Designing a nanobody against a Chromatium okenii restriction endonuclease

This site on the Chromatium okenii restriction endonuclease poses a mixed chemical problem. A strand offers hydrophobic side chains and backbone hydrogen bonds, while nearby helices and loops carry polar and charged groups. A binder must cover the greasy surface without burying polar atoms unpaired. All structures and outcomes here are computed, so every verdict on binding is a prediction rather than a measurement.

Target: MSPIQYEQYCAKILNHTGWRARTTVASGDQGADVFAEKNGIIVVIQCKLYYSANVGNKAVQEVYAAKGFYNAHKAFVVSNASYTNSACQLASKLGVFLIHHDDLNRLDSLLVSSAS

Starting nanobody: QVQLVESGGGSVQAGGSLRLSCAASGTISNILTMGWFRQAPGKEREGVAALYTSDGSTYYADSVKGRFTVSLDNAKNTVYLQMNSLKPEDTALYYCAAVNVLARRPPRPSEYVYWGQGTQVTVSA

In silico complex, binder last:
């Protein structure tokens, strides 16, 4: 699977679960590979398909910038791979979520605060 | 900023049980995984159990499977570790940890960002 096919796969999962999702390849890259909206909530996503490496903090930096550019409510990095310690530390500081592509089918549940 | 406070440690004889608690506070809505780790004197910190807050999925180290159970009380933002059939080799300082990573495997210790100060568990022969 190519990086572009992976981005389309991630967008397809979101569309199947009620998001209006698109890849950003045709519109120019401002740090996100997928833009998605559902019920007025905007999310931006950086997709990383790695076979032999961990996702570094650069992906976190990029999607955080995209969050600002698109005025998104939340930002995600989505990958098949593990994340480096530095990526985890930066994401926690910036409020960026680091997930696996299989978790995209329940993205809205990750955004809901617990009813307390 | 997430604060984690462990409690429930203590001394018990082999075969006994303890329940550890980890209360989370602060910006906890960003936490996707909570885990329990332990470190015995002279050994490296090792993963014991993990729980994904989104769906309650759990993972256990082979050395504790069938004896330890991790659970979450969302209303109290508290993760529990029920430890049964305790053995002397379970003696360690137990840590609660949290991170905003959700992978299809338990995160490694280096992936966890927030840590408690630990609670001692001592199991006598």
């Amino acid at each position: 699977m190519s990086p572009i096919q992976y981005e389309q796969y991630c967008a397809k999962i979101l569309n199947h679960t009620g998001w209006r999702a698109r890849t950003t390849v045709a519109s120019g890259d401002q740090g996100a590979d997928v833009f998605a909206e559902k019920n007025g909530i905007i999310v931006v996503i950086q997709c990383k398909l790695y076979y032999s490496a961990n996702v570094g903090n650069k992906a976190v930096q990029e999607v955080y910038a995209a969050k600002g550019f698109y005025n998104a409510h939340k930002a995600f990095v989505v990958s098949n791979a593990s994340y480096t310690n530095s990526a985890c530390q930066l994401a926690s500081k910036l409020g960026v979520f680091l997930i696996h592509h299989d978790d995209l089918n329940r993205l809205d549940s990750l955004l809901v605060s617990s009813a307390s | 900023q997430v604060q984690l406070v462990e409690s429930g440690g203590g001394s018990v004889q082999a075969g006994g049980s303890l329940r550890l608690s980890c209360a989370a506070s602060g910006t906890i809505s960003n936490i996707l995984t909570m885990g329990w780790f332990r470190q015995a004197p002279g050994k490296e910190r090792e993963g014991v159990a993990a729980l994904y807050t989104s769906d309650g999925s759990t993972y256990y180290a082979d050395s504790v499977k069938g004896r330890f159970t991790v659970s979450l009380d969302n209303a109290k933002n508290t993760v529990y570790l029920q430890m049964n059939s305790l053995k002397p080799e379970d003696t360690a300082l137990y840590y609660c940890a949290a991170v905003n990573v959700l992978a299809r495997r338990p995160p490694r210790p280096s992936e966890y960002v927030y840590w408690g100060q630990g609670t001692q568990v001592t199991v006598s022969a």

Numbering is sequential along each chain, not an antibody scheme, and residues belong to the binder unless marked as the target's. Initially, Asn100 and Leu102 in CDR3 pair backbone to backbone with target Leu98, while CDR1 rests on target Phe97 and CDR2 meets target Arg106 and Leu110.

Problem: Is Arg104→Leu a gain-of-affinity substitution?

Solution: No, it reduces predicted affinity, and the starting design stays. In CDR3, Arg104 lies against target His100 and forms salt bridges with target Asp102 and Asp103. The variant cannot be placed reliably, perhaps because leucine offers this acidic patch no polar partner.

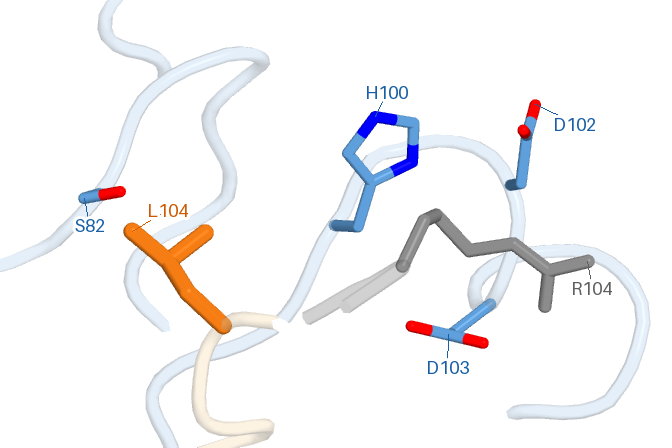
Arg104→Leu overlaid on the earlier pose, with the old side chain gray, the new one orange, and target His100, Asp102 and Asp103 blue. Here and below, any dashes link polar atoms that lie close in one sampled model; the discussion ignores those that don't recur across predictions.

Problem: Would the Leu32→Tyr + Asp55→Pro + Val101→Leu variant outcompete the best design so far?

Solution: No, it is predicted to lose. Leu32 contacts target Phe97, Asp55 forms a salt bridge with target Arg106, and Val101 fits against target Cys88 and Leu98. The variant has no dependable pose; crowding, lost charge or proline's rigidity could each contribute.

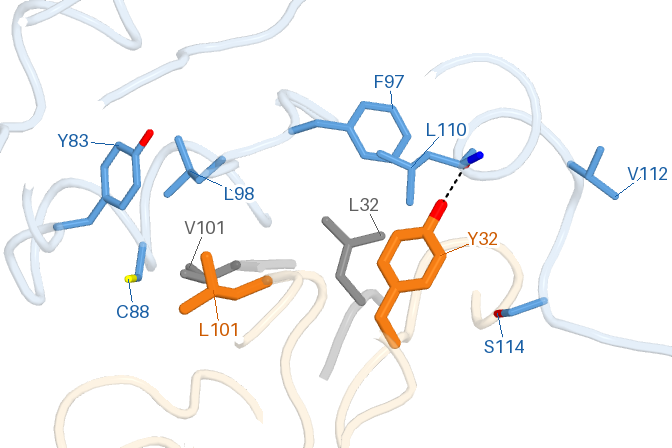
Leu32→Tyr and Val101→Leu near target Cys88, Phe97 and Leu98.

Problem: Does Asp55→Tyr leave affinity unchanged?

Solution: No, predicted affinity actually increases, and Tyr55 is carried forward. This CDR2 position trades its salt bridge for packing against target Arg106, Ser109 and Leu110, plus a hydrogen bond to the backbone of target Asp103. Asn100 also gains contacts with target Ser92 and Phe97. A broad ring with a polar tip seems to suit this mixed surface.

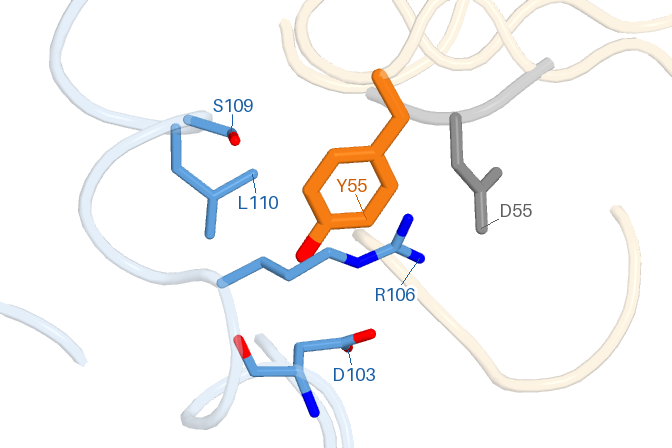
Asp55→Tyr with target Asp103, Arg106, Ser109 and Leu110.

Problem: With Tyr55 in place, does Arg104→Leu give the target a stronger partner?

Solution: No, a far weaker one is predicted. Arg104 now only leans on target His100, yet its replacement again leaves no trustworthy pose. Lost salt bridges therefore cannot be the whole explanation.

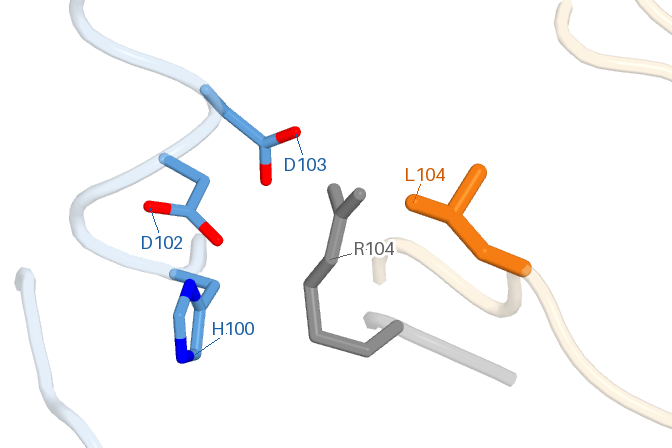
Arg104→Leu overlaid on the earlier pose beside target His100, Asp102 and Asp103.

Problem: Is Leu32→Ile + Ser54→Tyr + Leu102→Arg a gain-of-affinity combination?

Solution: No, predicted affinity falls sharply. Beforehand, Leu32 touches target Phe97, Ser54 meets target Leu110 and Ser113, and Leu102 sits against target Asp103 and Leu110 while pairing with the strand. No convincing pose remains. Burying a charge at position 102 may be costly, but this step does not isolate it.

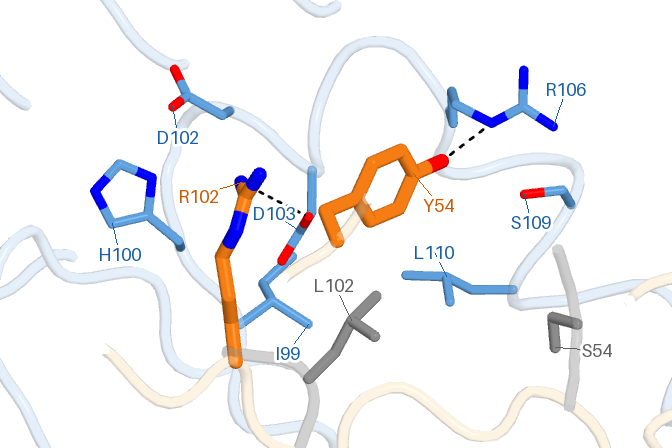
Leu102→Arg and Ser54→Tyr near target Ile99, Asp103 and Leu110.

Problem: Would the Asn100→Tyr variant outcompete the best design so far?

Solution: No, it is expected to lose heavily. Asn100 hydrogen-bonds to the backbone of target Ala91, Val96 and Leu98 and nestles against target Ser92 and Phe97. The variant's placement is uncertain; a bulky ring probably cannot reproduce the compact amide's bonds.

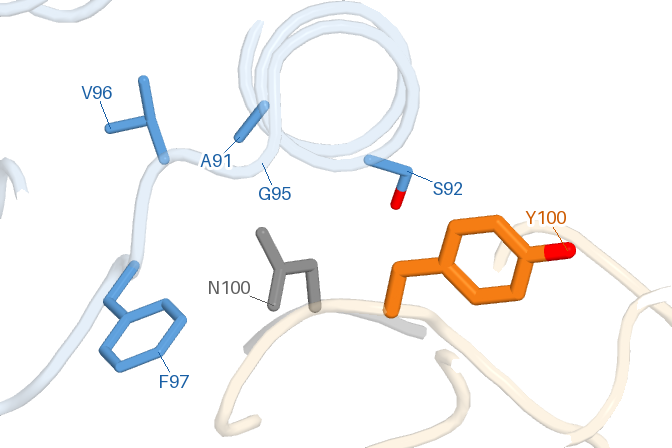
Asn100→Tyr among target Ala91, Ser92, Val96 and Phe97.

Problem: Does Val99→Thr leave affinity where it is?

Solution: No, modelled affinity rises, and Thr99 is kept. In CDR3, Val99 only grazes target Cys88 and Ser92, and threonine makes no stable contact, so the benefit looks indirect. Arg108 and Ser110 gain hydrogen bonds to target Ser82 and Asn85 respectively, although Asn100 loses those to target Ala91 and Ser92.

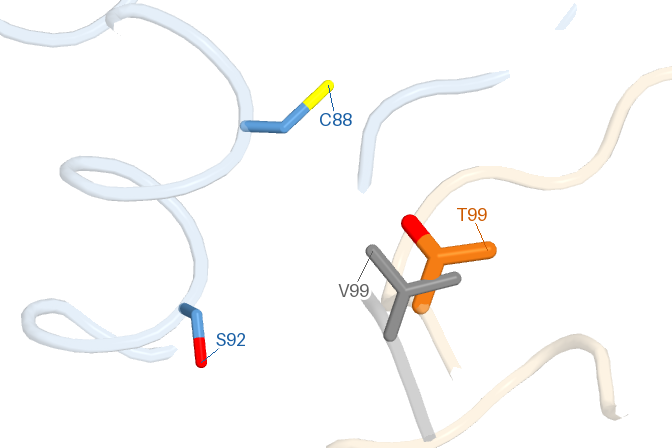
Val99→Thr beside target Cys88 and Ser92.

Problem: Does Val113→Ala give the target a stronger partner?

Solution: No, a weaker one is predicted. Val113 in CDR3 covers target Cys88, Gln89 and Ser92 on a helix, whereas alanine scarcely reaches the last two. Ser110 and Tyr114 also lose hydrogen bonds. Reduced packing apparently outweighs the bonds that Asn100 and Arg104 regain.

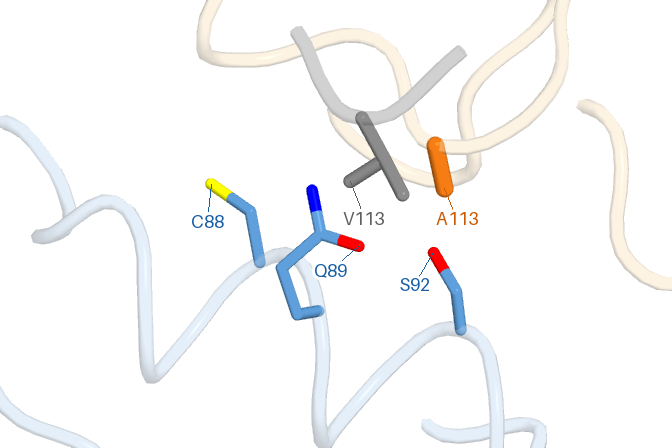
Val113→Ala facing target Cys88, Gln89 and Ser92.

Problem: Is Ser54→Tyr alone a gain-of-affinity substitution?

Solution: No, it greatly reduces computed affinity. Ser54 in CDR2 rests on target Leu110; tyrosine keeps that contact and adds target Ser109. The contacts do not explain the loss.

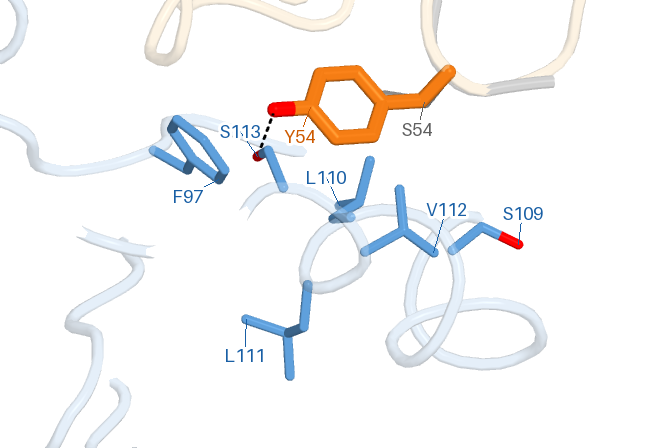
Ser54→Tyr near target Phe97, Ser109 and Leu110.

Problem: Would the Ile31→Phe + Ser110→Arg + Val113→Ala variant outcompete the best design so far?

Solution: Yes, it is predicted to win by a wide margin, and all three are carried forward. The pose shifts. In CDR1, Phe31 brushes target Ser92, where isoleucine has no lasting contact. Arg110 lies along target Asn85, and this position's backbone hydrogen bond moves from there to target Gln89, the only residue Ala113 still packs against.

Elsewhere, Leu32 reaches target Leu110, and Thr99 and Asn100 gain hydrogen bonds to target Ser92 and Ala91, while Arg108 and Tyr114 lose theirs. Alanine, unfavorable alone, may suit the shifted pose, but no single substitution can be credited.

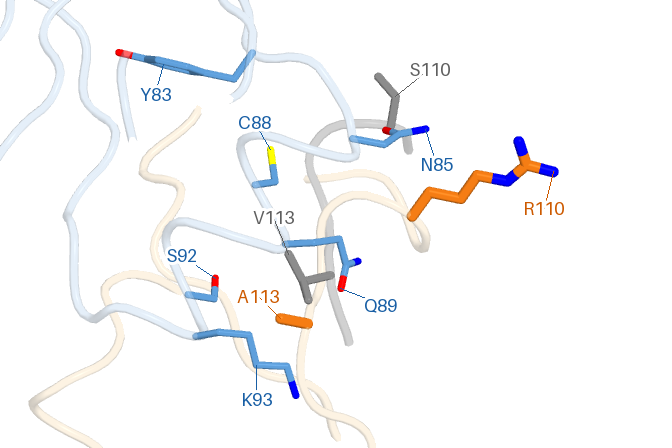
Val113→Ala and Ser110→Arg with target Asn85, Cys88, Gln89 and Ser92.

Problem: In this new pose, does Ser54→Tyr leave affinity intact?

Solution: No, predicted affinity drops. Ser54 now hydrogen-bonds to the backbone of target Ser109 and Val112, and through its own backbone to target Ser114. Tyrosine offers only packing, against target Phe97, Ser109, Leu110 and Ser113, and Leu32 loses target Leu110. The wider contact apparently does not repay the lost bonds.

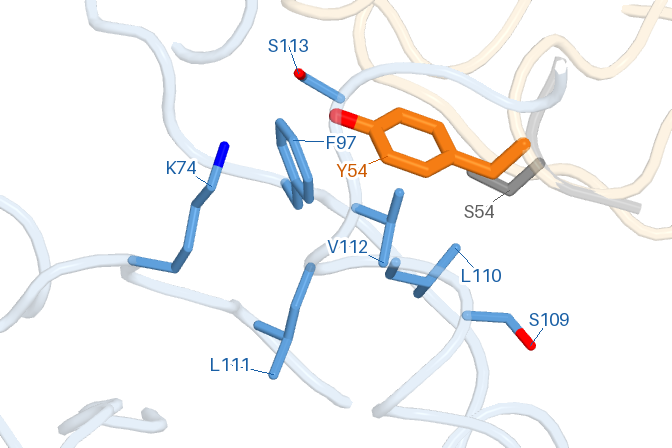
Ser54→Tyr among target Phe97, Ser109, Leu110, Val112 and Ser113.

Problem: Does Ser54→Gln give the target a stronger partner?

Solution: No, the modelled partner is weaker. Glutamine touches target Leu110 and Val112 but makes none of serine's hydrogen bonds, and Leu32 again loses target Leu110. Polarity alone seems insufficient; length probably matters too.

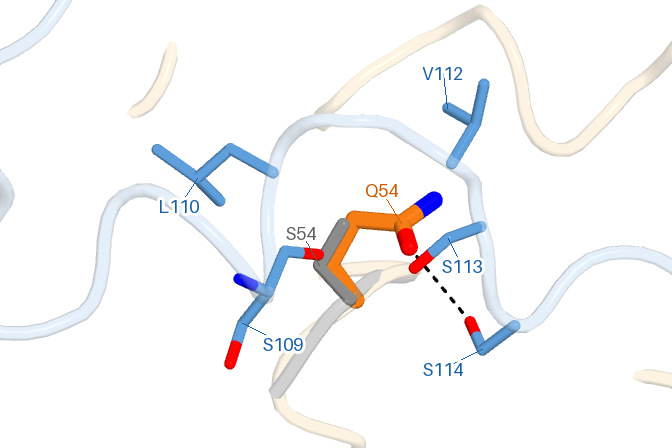
Ser54→Gln beside target Ser109, Leu110, Val112 and Ser114.

Problem: Is Ser54→Tyr + Pro107→Phe + Tyr112→Met a gain-of-affinity combination?

Solution: No, predicted affinity is about the same, and it is not adopted. Tyr54 again trades hydrogen bonds for packing but keeps its backbone bond to target Ser114. In CDR3, neither residue at 107 holds a contact, and Met112 moves a backbone bond from target Gln89 to target Asn85. New bonds from Arg110 and Glu111 may help offset losses at Leu32, Tyr55 and Thr99.

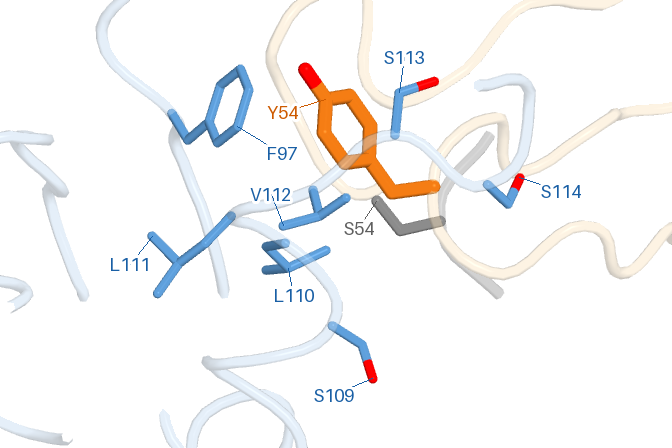
Ser54→Tyr with target Phe97, Leu110, Val112, Ser113 and Ser114.

Problem: Would the Ser29→Ala variant outcompete the best design so far?

Solution: Plausibly not; they are predicted to be evenly matched, so Ser29 stays. This CDR1 serine sits against target Ser113, while alanine only skims target Phe97 and Ser113. The hydroxyl appears dispensable.

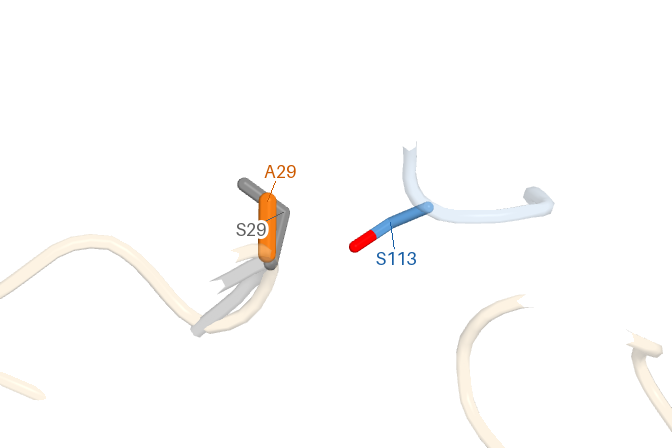
Ser29→Ala beside target Ser113.

Problem: Does Ser29→Gly leave affinity intact?

Solution: Yes, computed affinity is essentially intact, and serine is again retained. Without a side chain, contact with target Ser113 becomes faint, which suggests that it contributes little.

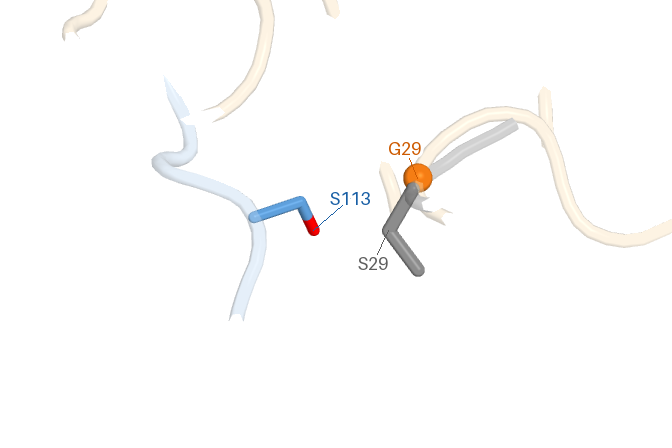
Ser29→Gly beside target Ser113.

Problem: Does Ser29→Gly + Ser54→Tyr + Pro107→Phe give the target a stronger partner?

Solution: No, a much weaker one is predicted, with no reliable pose. It removes the side chain touching target Ser113 and the serine bonded to target Ser109 and Val112. Pro107 has no steady contact, but losing proline while adding glycine might loosen the loops. Substitutions tolerated in other settings need not be tolerated together.

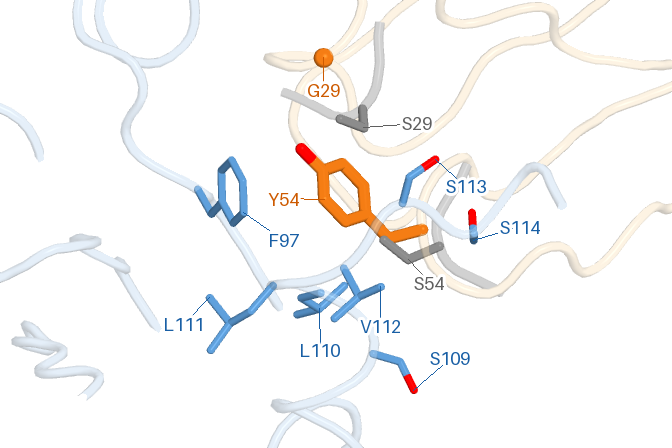
Ser54→Tyr and Ser29→Gly near target Ser109, Leu110, Val112 and Ser113.

Problem: Is Tyr112→Arg a gain-of-affinity substitution?

Solution: No, predicted affinity falls steeply. Tyr112 bonds to target Gln89 through its backbone, which arginine could also do, yet the variant cannot be placed with confidence. That contact leaves the loss unexplained; the side chain may support the shape of CDR3.

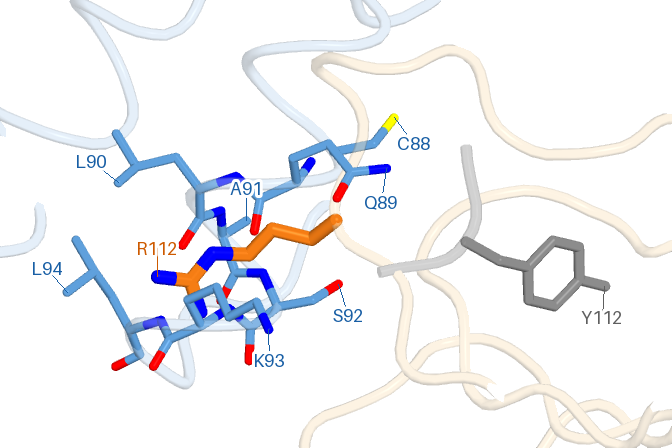
Tyr112→Arg overlaid on the earlier pose near target Gln89, Ser92 and Lys93.

Problem: Would the Ala103→Leu variant outcompete the best design so far?

Solution: Plausibly not; the prediction is roughly a tie, and Ala103 stays. This CDR3 alanine makes no persistent contact, and leucine merely brushes target Tyr83, probably burying too little surface to matter.

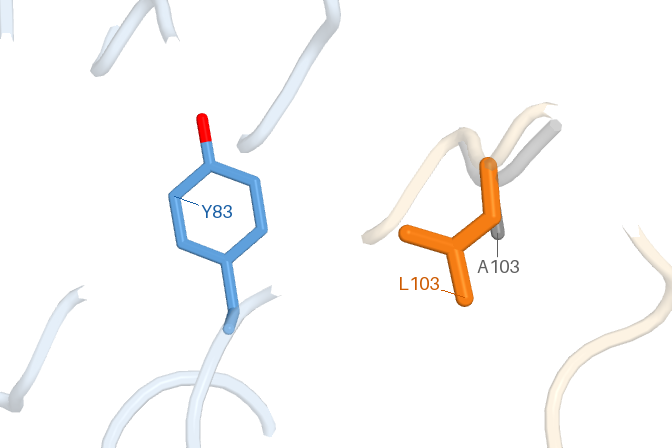
Ala103→Leu near target Tyr83.

The best design overall carries Ile31→Phe + Asp55→Tyr + Val99→Thr + Ser110→Arg + Val113→Ala. Its interface is modelled with confidence, and it is predicted to bind far better than the starting nanobody.

Final nanobody: QVQLVESGGGSVQAGGSLRLSCAASGTISNFLTMGWFRQAPGKEREGVAALYTSYGSTYYADSVKGRFTVSLDNAKNTVYLQMNSLKPEDTALYYCAATNVLARRPPRPREYAYWGQGTQVTVSA

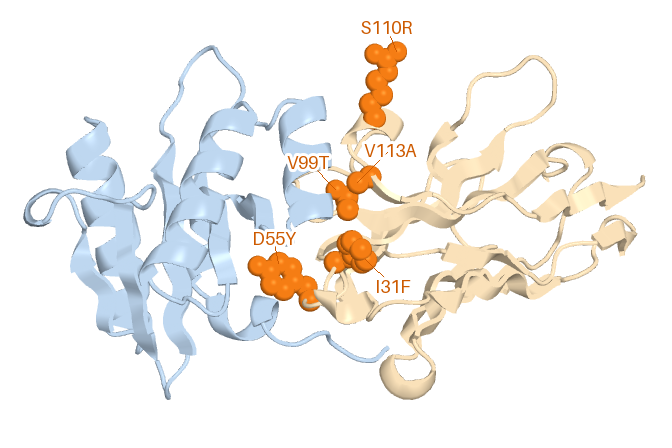
The final complex, with the target pale blue, the binder pale orange and the substituted side chains as orange spheres.

Against this target, the predictions favor a CDR3 paired with the strand at target Leu98, with a compact amide at Asn100 and arginine at 104 beside target His100. Leu32, Val101 and Leu102 supply hydrophobic packing, though they are varied only in combinations. In CDR2, they favor tyrosine over aspartate at 55, lying across target Arg106 and Leu110, and a small serine at 54 that bonds to the target backbone.

Along the target helix, they favor Thr99 and the trio of Phe31, Arg110 and Ala113 taken together. Positions 29 and 103 tolerate the changes tried. The predictions argue against leucine at 104, tyrosine at 100, arginine at 112, larger side chains at 54, and trimming Val113 on its own.